# Minibinder variants against a Bifidobacterium nucleotidyltransferase domain protein

Target, a nucleotidyltransferase domain protein from Bifidobacterium: MDGVVTFDDVREAASVVAPQHGVSEMYVYGSVARGDNHTDSDVDLIYSMGPGHKATAGTIMGLKDDLERRLGKDVSLISKRALLFNAEHTPSDRLFYNAIRADLKQVL

Starting binder: SKYSKKETDDLAGELFELALASEPRAPYIAAYLKQKIDNGYDADEVIKYLADQMSDESDKYKKFVAPAFLKFLKELRKLGIDASALEKVVNN

Co-folded model of the target and the binder:
Amino acid sequence: MDGVVTFDDVREAASVVAPQHGVSEMYVYGSVARGDNHTDSDVDLIYSMGPGHKATAGTIMGLKDDLERRLGKDVSLISKRALLFNAEHTPSDRLFYNAIRADLKQVL
Amino acid sequence: SKYSKKETDDLAGELFELALASEPRAPYIAAYLKQKIDNGYDADEVIKYLADQMSDESDKYKKFVAPAFLKFLKELRKLGIDASALEKVVNN
Repeated sequence: MDGVVTFDDVREAASVVAPQHGVSEMYVYGSVARGDNHTDSDVDLIYSMGPGHKATAGTIMGLKDDLERRLGKDVSLISKRALLFNAEHTPSDRLFYNAIRADLKQVL
Repeated sequence: SKYSKKETDDLAGELFELALASEPRAPYIAAYLKQKIDNGYDADEVIKYLADQMSDESDKYKKFVAPAFLKFLKELRKLGIDASALEKVVNN
């Protein structure tokens, strides 16, 4: 993959990879979500586990590795549960959440 | 305990995800568990679940996740929660 990753590229990769890891929701934020990313940009993702599925280190690392393989880009993963928990407990995390929530786009 | 096995396992799974994903927020995660214990959750069952889940991680992943849990364990100790079963696994 030697081009600029698009929202549709991320949606296609997520639709294949995320269910294999028990993930039922996924969102992109940051430059890919805004459409101003370039070839060296990371793909910034938020995930949520589906009912009856546990988040494990194997889940997180496997999900990251599989998405990176498909997209040819570095992937950053944040748990939706952790994102919301952190926003409720620190002002800096609340500011981060508020800054990205306008850009969030669901890909799964 | 006031809560079923399933409810306790669900809480423990939530805590595992939070501790793994949010290491700098360990004081808040530990306080959250303390609040749940004060409301009637079985502390020993929660800690046992966390220890079992950490033990099930491969050696590769265990080295990745163990540092995230060290601060969480320190905060649990400050709150008087006996997490020795989890400490043994994280420090091994």

All structures here were predicted, and the binding outcomes were computed from them rather than measured.

## 1. E17H

With E17H, predicted affinity decreased sharply from that of the starting design, which served as the reference. In binder helix 1, Glu17 had formed a salt bridge with target Arg81, hydrogen-bonded to target Ser79 and rested against target Ala55. The candidate could not be placed reliably on the target, probably because histidine lacks the negative charge that suited this site.

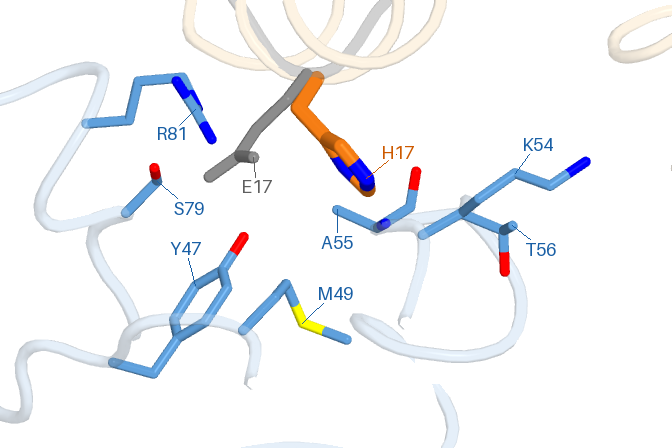
E17H overlaid on the reference pose near target Tyr47, Met49, Lys54, Ala55, Thr56, Ser79 and Arg81, with the old side chain gray, the new one orange and target residues blue. Here and below, any dashes link polar atoms that lie close in one sampled model; some don't hold up in repeat predictions, and the text doesn't count them.

## 2. L20I

L20I left computed binding about level and was not kept. Binder Leu20 had lain against target Ala57 and Ile60, whereas isoleucine reached only Ile60. Meanwhile, binder Phe16 settled against target Thr56. This patch seemed to tolerate either hydrophobic shape.

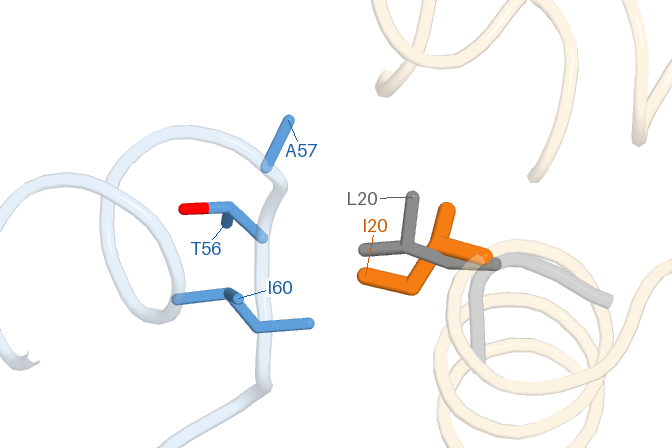
L20I with target Thr56, Ala57 and Ile60.

## 3. F16Y

F16Y was computed to be strongly favorable, and this candidate became the reference. Both the old and the new ring, on binder helix 1, only grazed target Ala55 and Thr56, so the contacts did not explain the gain. Tyrosine's hydroxyl may have suited a partly exposed position at the edge of the interface.

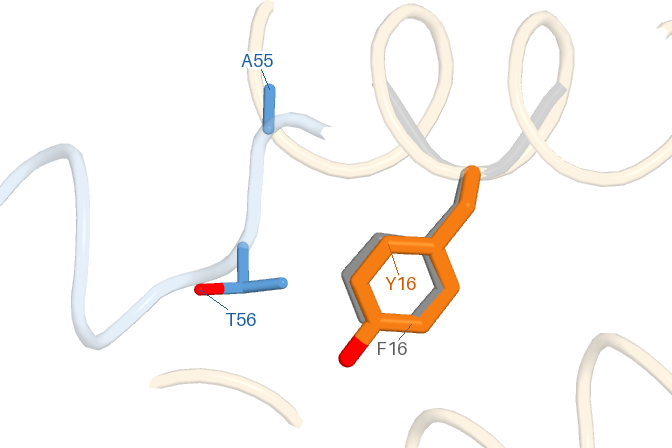
F16Y beside target Ala55 and Thr56.

## 4. Y16F and R25K

The candidate carrying Y16F and R25K underperformed the reference in silico. In the binder loop, Lys25 preserved arginine's salt bridge to target Asp93 and its contact with Asn86, and also reached target Thr90. Binder Phe16 merely brushed target Ala55. Since Y16F undid the preceding gain, it was the likelier cause, although R25K was not tested alone.

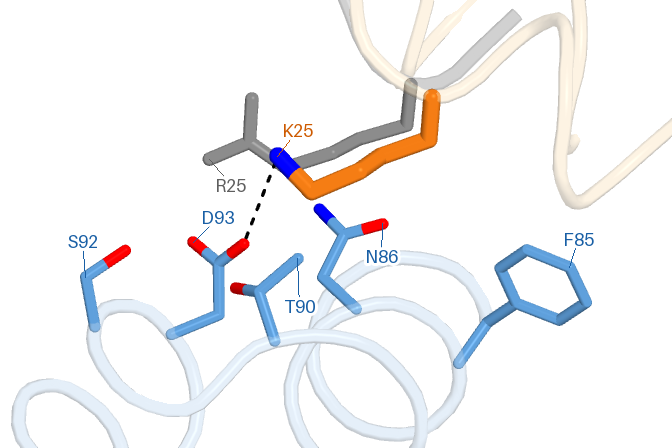
R25K among target Phe85, Asn86, Thr90, Ser92 and Asp93.

## 5. R25G and Y28I

Together, R25G and Y28I made little difference to predicted affinity, and the reference stood. Glycine gave up the contacts of binder Arg25 with target Asn86 and Asp93, and binder Ser22 lost its hydrogen bond to that asparagine. On binder helix 2, Ile28 still met target Phe85 and His89 but no longer Thr90. The loop's polar contacts appeared dispensable, unless the isoleucine had offset their loss.

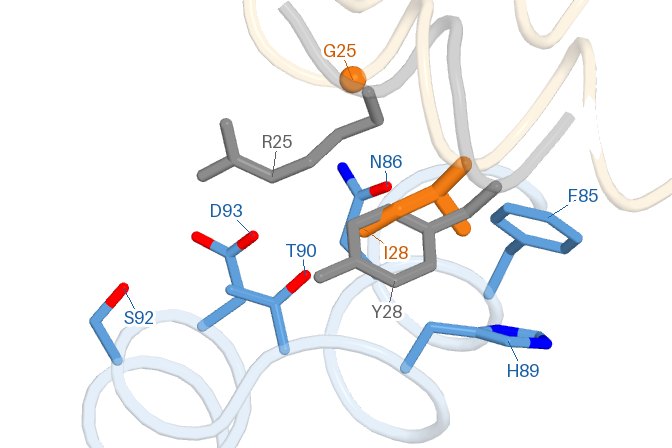
Y28I and R25G with target Phe85, Asn86, His89, Thr90, Ser92 and Asp93.

## 6. Y28R

Y28R was computed to be roughly neutral and was set aside. Binder Tyr28 had leaned on target Phe85, His89 and Thr90. Arginine hydrogen-bonded to the target's His89 backbone and to Thr90, but both it and binder Ile29 lost touch with Phe85, and the bond from binder Ser22 to target Asn86 disappeared. The new polar contacts may have balanced these losses.

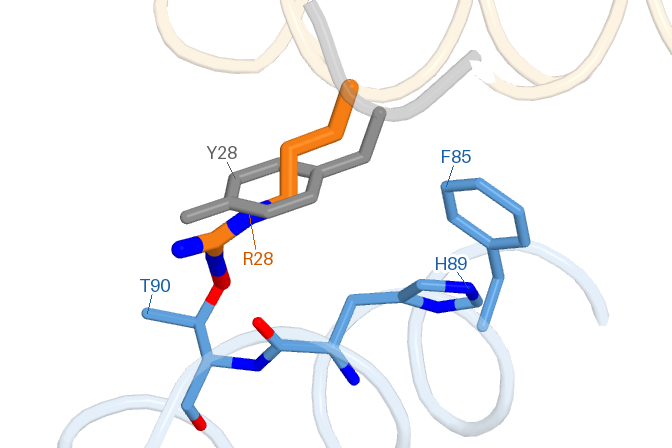
Y28R next to target Phe85, His89 and Thr90.

## 7. E14W

Computed binding went down steeply with E14W. Glu14, on binder helix 1, had formed a salt bridge with target Arg81. Tryptophan spread across target Arg81, Ala82 and Phe85 but could not pair with the charge. Binder Glu17 also lost its salt bridge to that arginine, and binder Leu18 no longer touched it. A broader nonpolar surface was evidently a poor trade for this charged network.

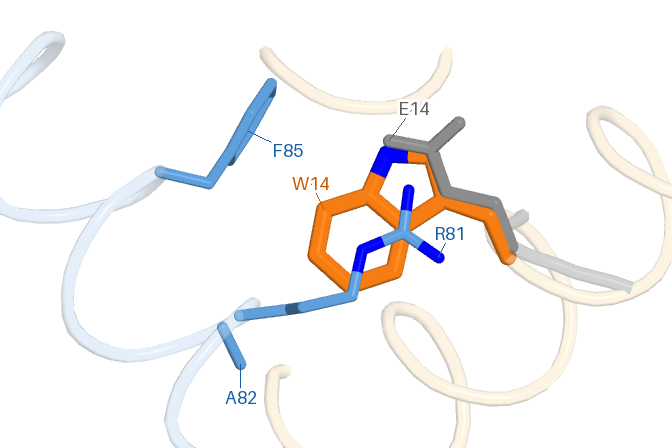
E14W with target Arg81, Ala82 and Phe85.

## 8. L18W and A21N

Combining L18W with A21N was computed to be highly unfavorable. Binder Leu18 had nestled among target Arg81, Ala82 and Phe85, while binder Ala21 had sat just within reach of target Ser79 and Ala82. No dependable complex emerged for the candidate. Both replacements were larger and could have crowded helix 1 away from the target, but their effects could not be separated.

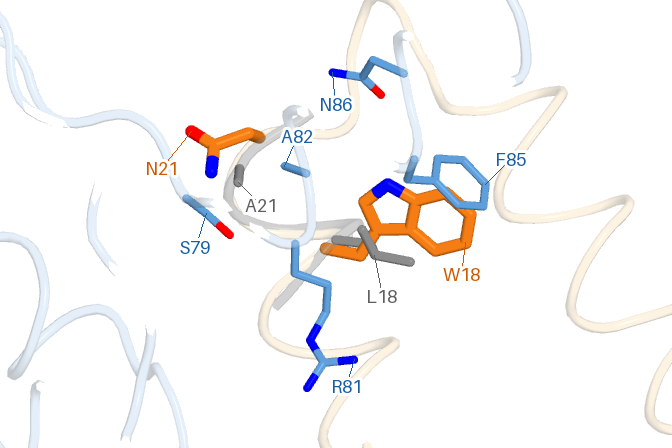
L18W and A21N superimposed on the reference pose, with target Ser79, Arg81, Ala82, Phe85 and Asn86.

## 9. Y61A

Y61A performed on a par with the reference in silico and was not adopted. Tyr61, on binder helix 4, had covered target Ala57, Gly58 and Met61, of which alanine retained only Ala57. Binder Lys60 picked up target Met61 and binder Leu20 reached target Ala55, possibly compensating for the missing ring. Farther away, binder Ser22 and Tyr28 parted from target Asn86 and Phe85, respectively.

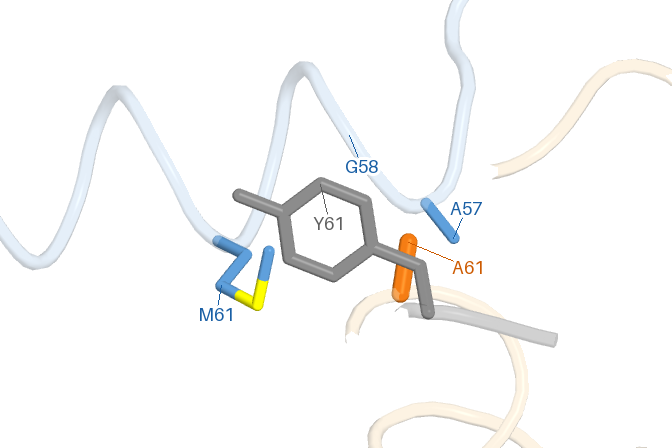
Y61A facing target Ala57, Gly58 and Met61.

## 10. Y28R and F64W

Predicted affinity held about steady when Y28R was paired with F64W, so neither was retained. Binder Arg28 again hydrogen-bonded to target Thr90 and the His89 backbone, this time staying against Phe85. Binder Trp64 pressed on target Ala57 and Met61, where phenylalanine had only skimmed Ala57. These additions may have been cancelled out as binder Val65 left target Ala57 and binder Ser22 lost its bond to target Asn86.

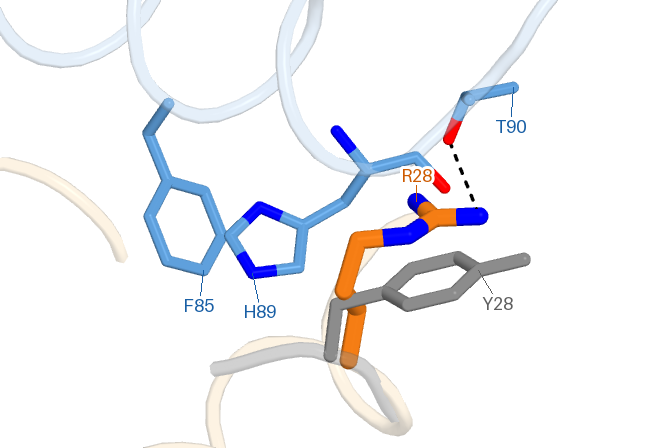
Y28R shown with target Phe85, His89 and Thr90.

## 11. E17W

The E17W candidate underperformed in silico by a wide margin. Its position on the target was too uncertain to assign new contacts. Like histidine, tryptophan removed the carboxylate through which binder Glu17 had engaged target Ser79 and Arg81. The shared result suggested that this site needed the acid, had little room for a ring, or both.

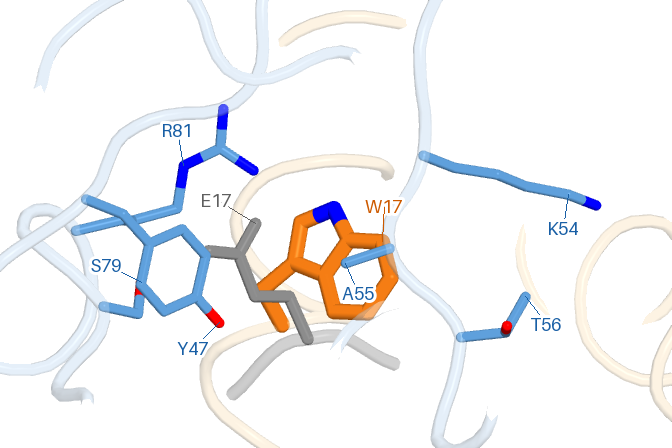
E17W amid target Tyr47, Lys54, Ala55, Thr56, Ser79 and Arg81.

## 12. S22R and R25E

With S22R and R25E in the binder loop, computed binding went down. Arg22 lost serine's hydrogen bond to target Asn86 and found no lasting partner. Glu25 touched target Asn86 and hydrogen-bonded to Thr90, but put a negative charge beside target Asp93. Binder Tyr28 gained a bond to the target's His89 backbone. Simply losing the loop's contacts had been tolerated in candidate 5, so charge repulsion was a plausible cause, though a cost from Arg22 could not be excluded.

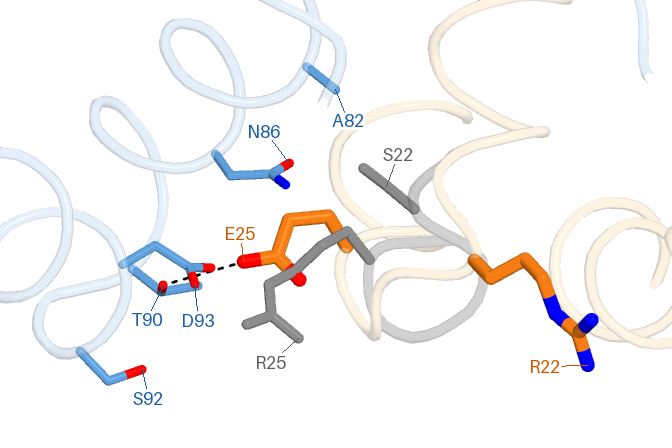
R25E and S22R with target Ala82, Asn86, Thr90, Ser92 and Asp93.

## 13. Y61L

Y61L produced no clear shift in predicted affinity, leaving the reference in place. Leucine kept tyrosine's contacts with target Ala57 and Met61 but not Gly58, and binder Val65 drew away from target Ala57. As with alanine, the result implied that binder position 61 did not require an aromatic ring.

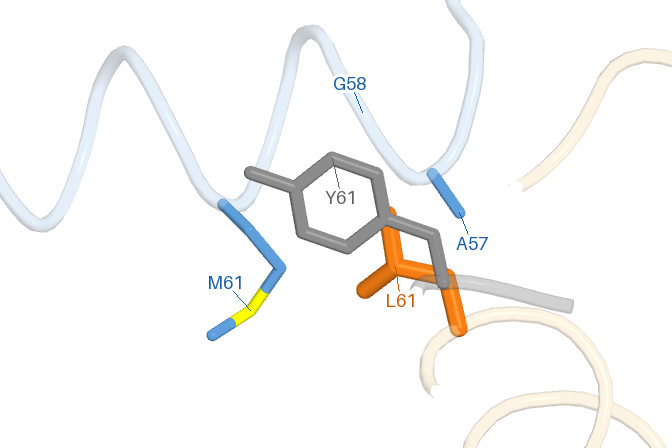
Y61L beside target Ala57, Gly58 and Met61.

## 14. E17W and Y49Q

For E17W combined with Y49Q, predicted affinity decreased greatly. In the reference, Tyr49 on binder helix 3 had hydrogen-bonded to target Lys54, and binder Glu17 had engaged target Ser79 and Arg81. The candidate gave no trustworthy bound arrangement. E17W alone had been enough for a large drop, so little could be learned about the glutamine.

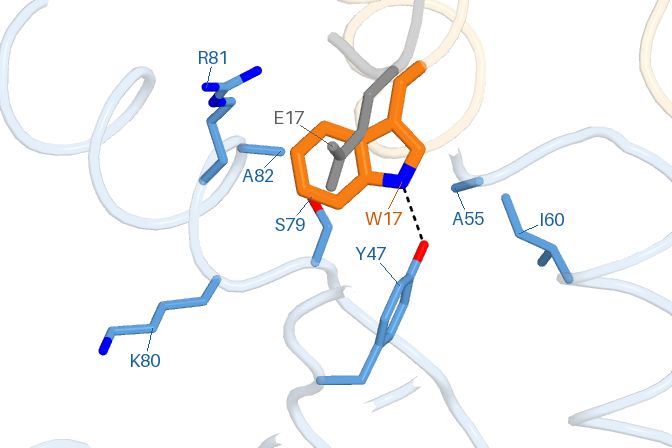
E17W with target Tyr47, Ala55, Ile60, Ser79, Lys80, Arg81 and Ala82.

## 15. Y49W

Y49W outperformed the reference in silico and was carried forward alongside F16Y. At binder position 49, tyrosine's hydrogen bond to target Lys54 gave way to tryptophan lying against the same residue. Lysine has a long hydrocarbon stem, and the broad indole ring may have offered it a more useful surface than the hydroxyl had.

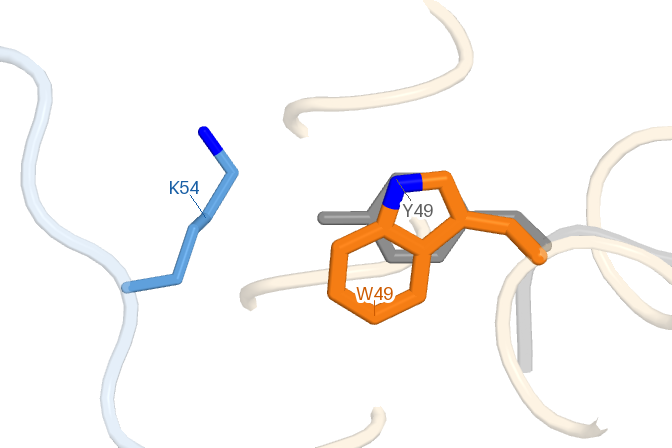
Y49W next to target Lys54.

## 16. Y16F

Y16F, made in the reference that now held Trp49, was computed to be strongly unfavorable. Binder Tyr16 had made only glancing contact with target Ala55, Thr56 and Ala57, while phenylalanine sat more firmly against target Thr56, Ala57 and Ile60. However, binder Leu20 lost target Thr56, and binder Glu57 lost its hydrogen bond to the backbone of target Ala57. Those losses may have contributed, but the consistent feature across backgrounds was a computed preference for the hydroxyl, even when phenylalanine made closer contact.

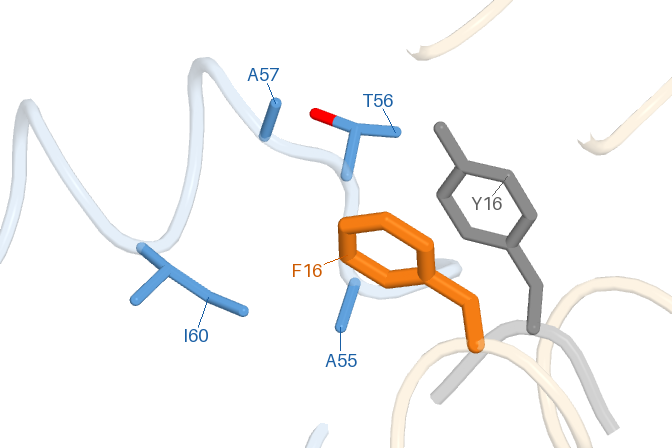
Y16F with target Ala55, Thr56, Ala57 and Ile60.

## 17. L18P and Y61F

Computed binding went far down for the pair L18P and Y61F. The prediction did not settle on a complex, leaving the new contacts unknown. Proline tends to break helices, and here it replaced the binder leucine that had fitted against target Arg81, Ala82 and Phe85. Binder position 61 had tolerated larger changes, making L18P the more probable cause, though neither mutation was isolated.

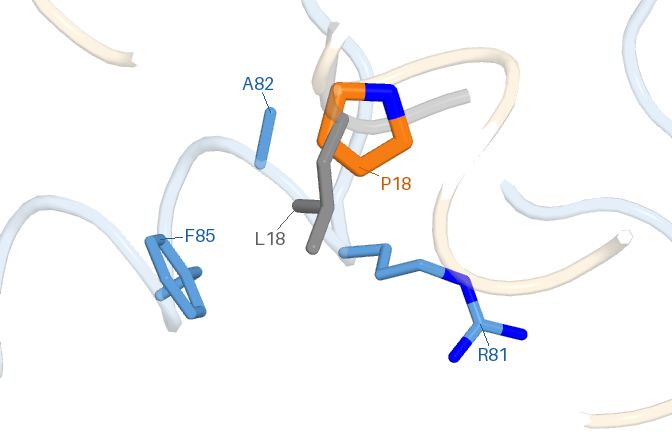
L18P laid over the reference pose, with target Arg81, Ala82 and Phe85.

## 18. Q53M and F64M

Predicted affinity increased with Q53M and F64M, and both entered the reference. On binder helix 3, Gln53 had hardly reached target Thr56, whereas Met53 lay against target Lys54. Binder Trp49 gave up its contact with that lysine, and binder Asp9 gained a salt bridge to it. Binder Met64 touched target Met61, as phenylalanine had. The rearrangement around Lys54 offered a possible explanation, but neither mutation could be credited alone.

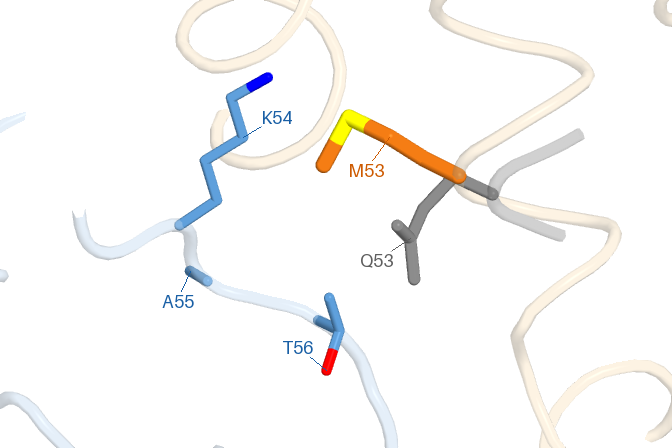
Q53M near target Lys54, Ala55 and Thr56.

## Best design and target preferences

Candidate 18 ranked highest, carrying F16Y, Y49W, Q53M and F64M, and it far outperformed the starting design in silico.

Its sequence: SKYSKKETDDLAGELYELALASEPRAPYIAAYLKQKIDNGYDADEVIKWLADMMSDESDKYKKMVAPAFLKFLKELRKLGIDASALEKVVNN

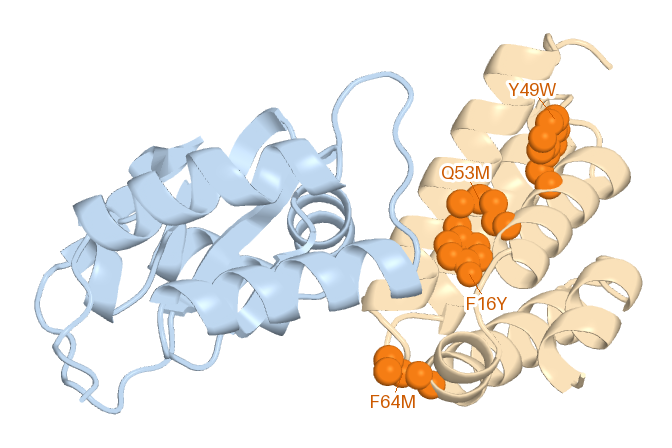
The whole final complex, with the target pale blue, the binder pale orange and the side chains that differ from the start as orange spheres.

The predictions favored an interface anchored by binder helix 1: acidic Glu14 and Glu17 around target Arg81, a moderately sized aliphatic Leu18 against target Ala82 and Phe85, and tyrosine over phenylalanine at position 16. They also favored tryptophan at binder position 49 and the methionine pair at 53 and 64, with target Lys54 receiving both nonpolar contact and an acidic partner. Binder positions 20, 28 and 61 accepted the alternatives tried without clear gain.

The predictions argued against replacing either anchoring glutamate with a ring, or removing the hydroxyl of binder Tyr16. With less certainty, because the mutations came in pairs, they also disfavored extra bulk at binder positions 18 and 21, proline within helix 1, and a negative charge facing target Asp93.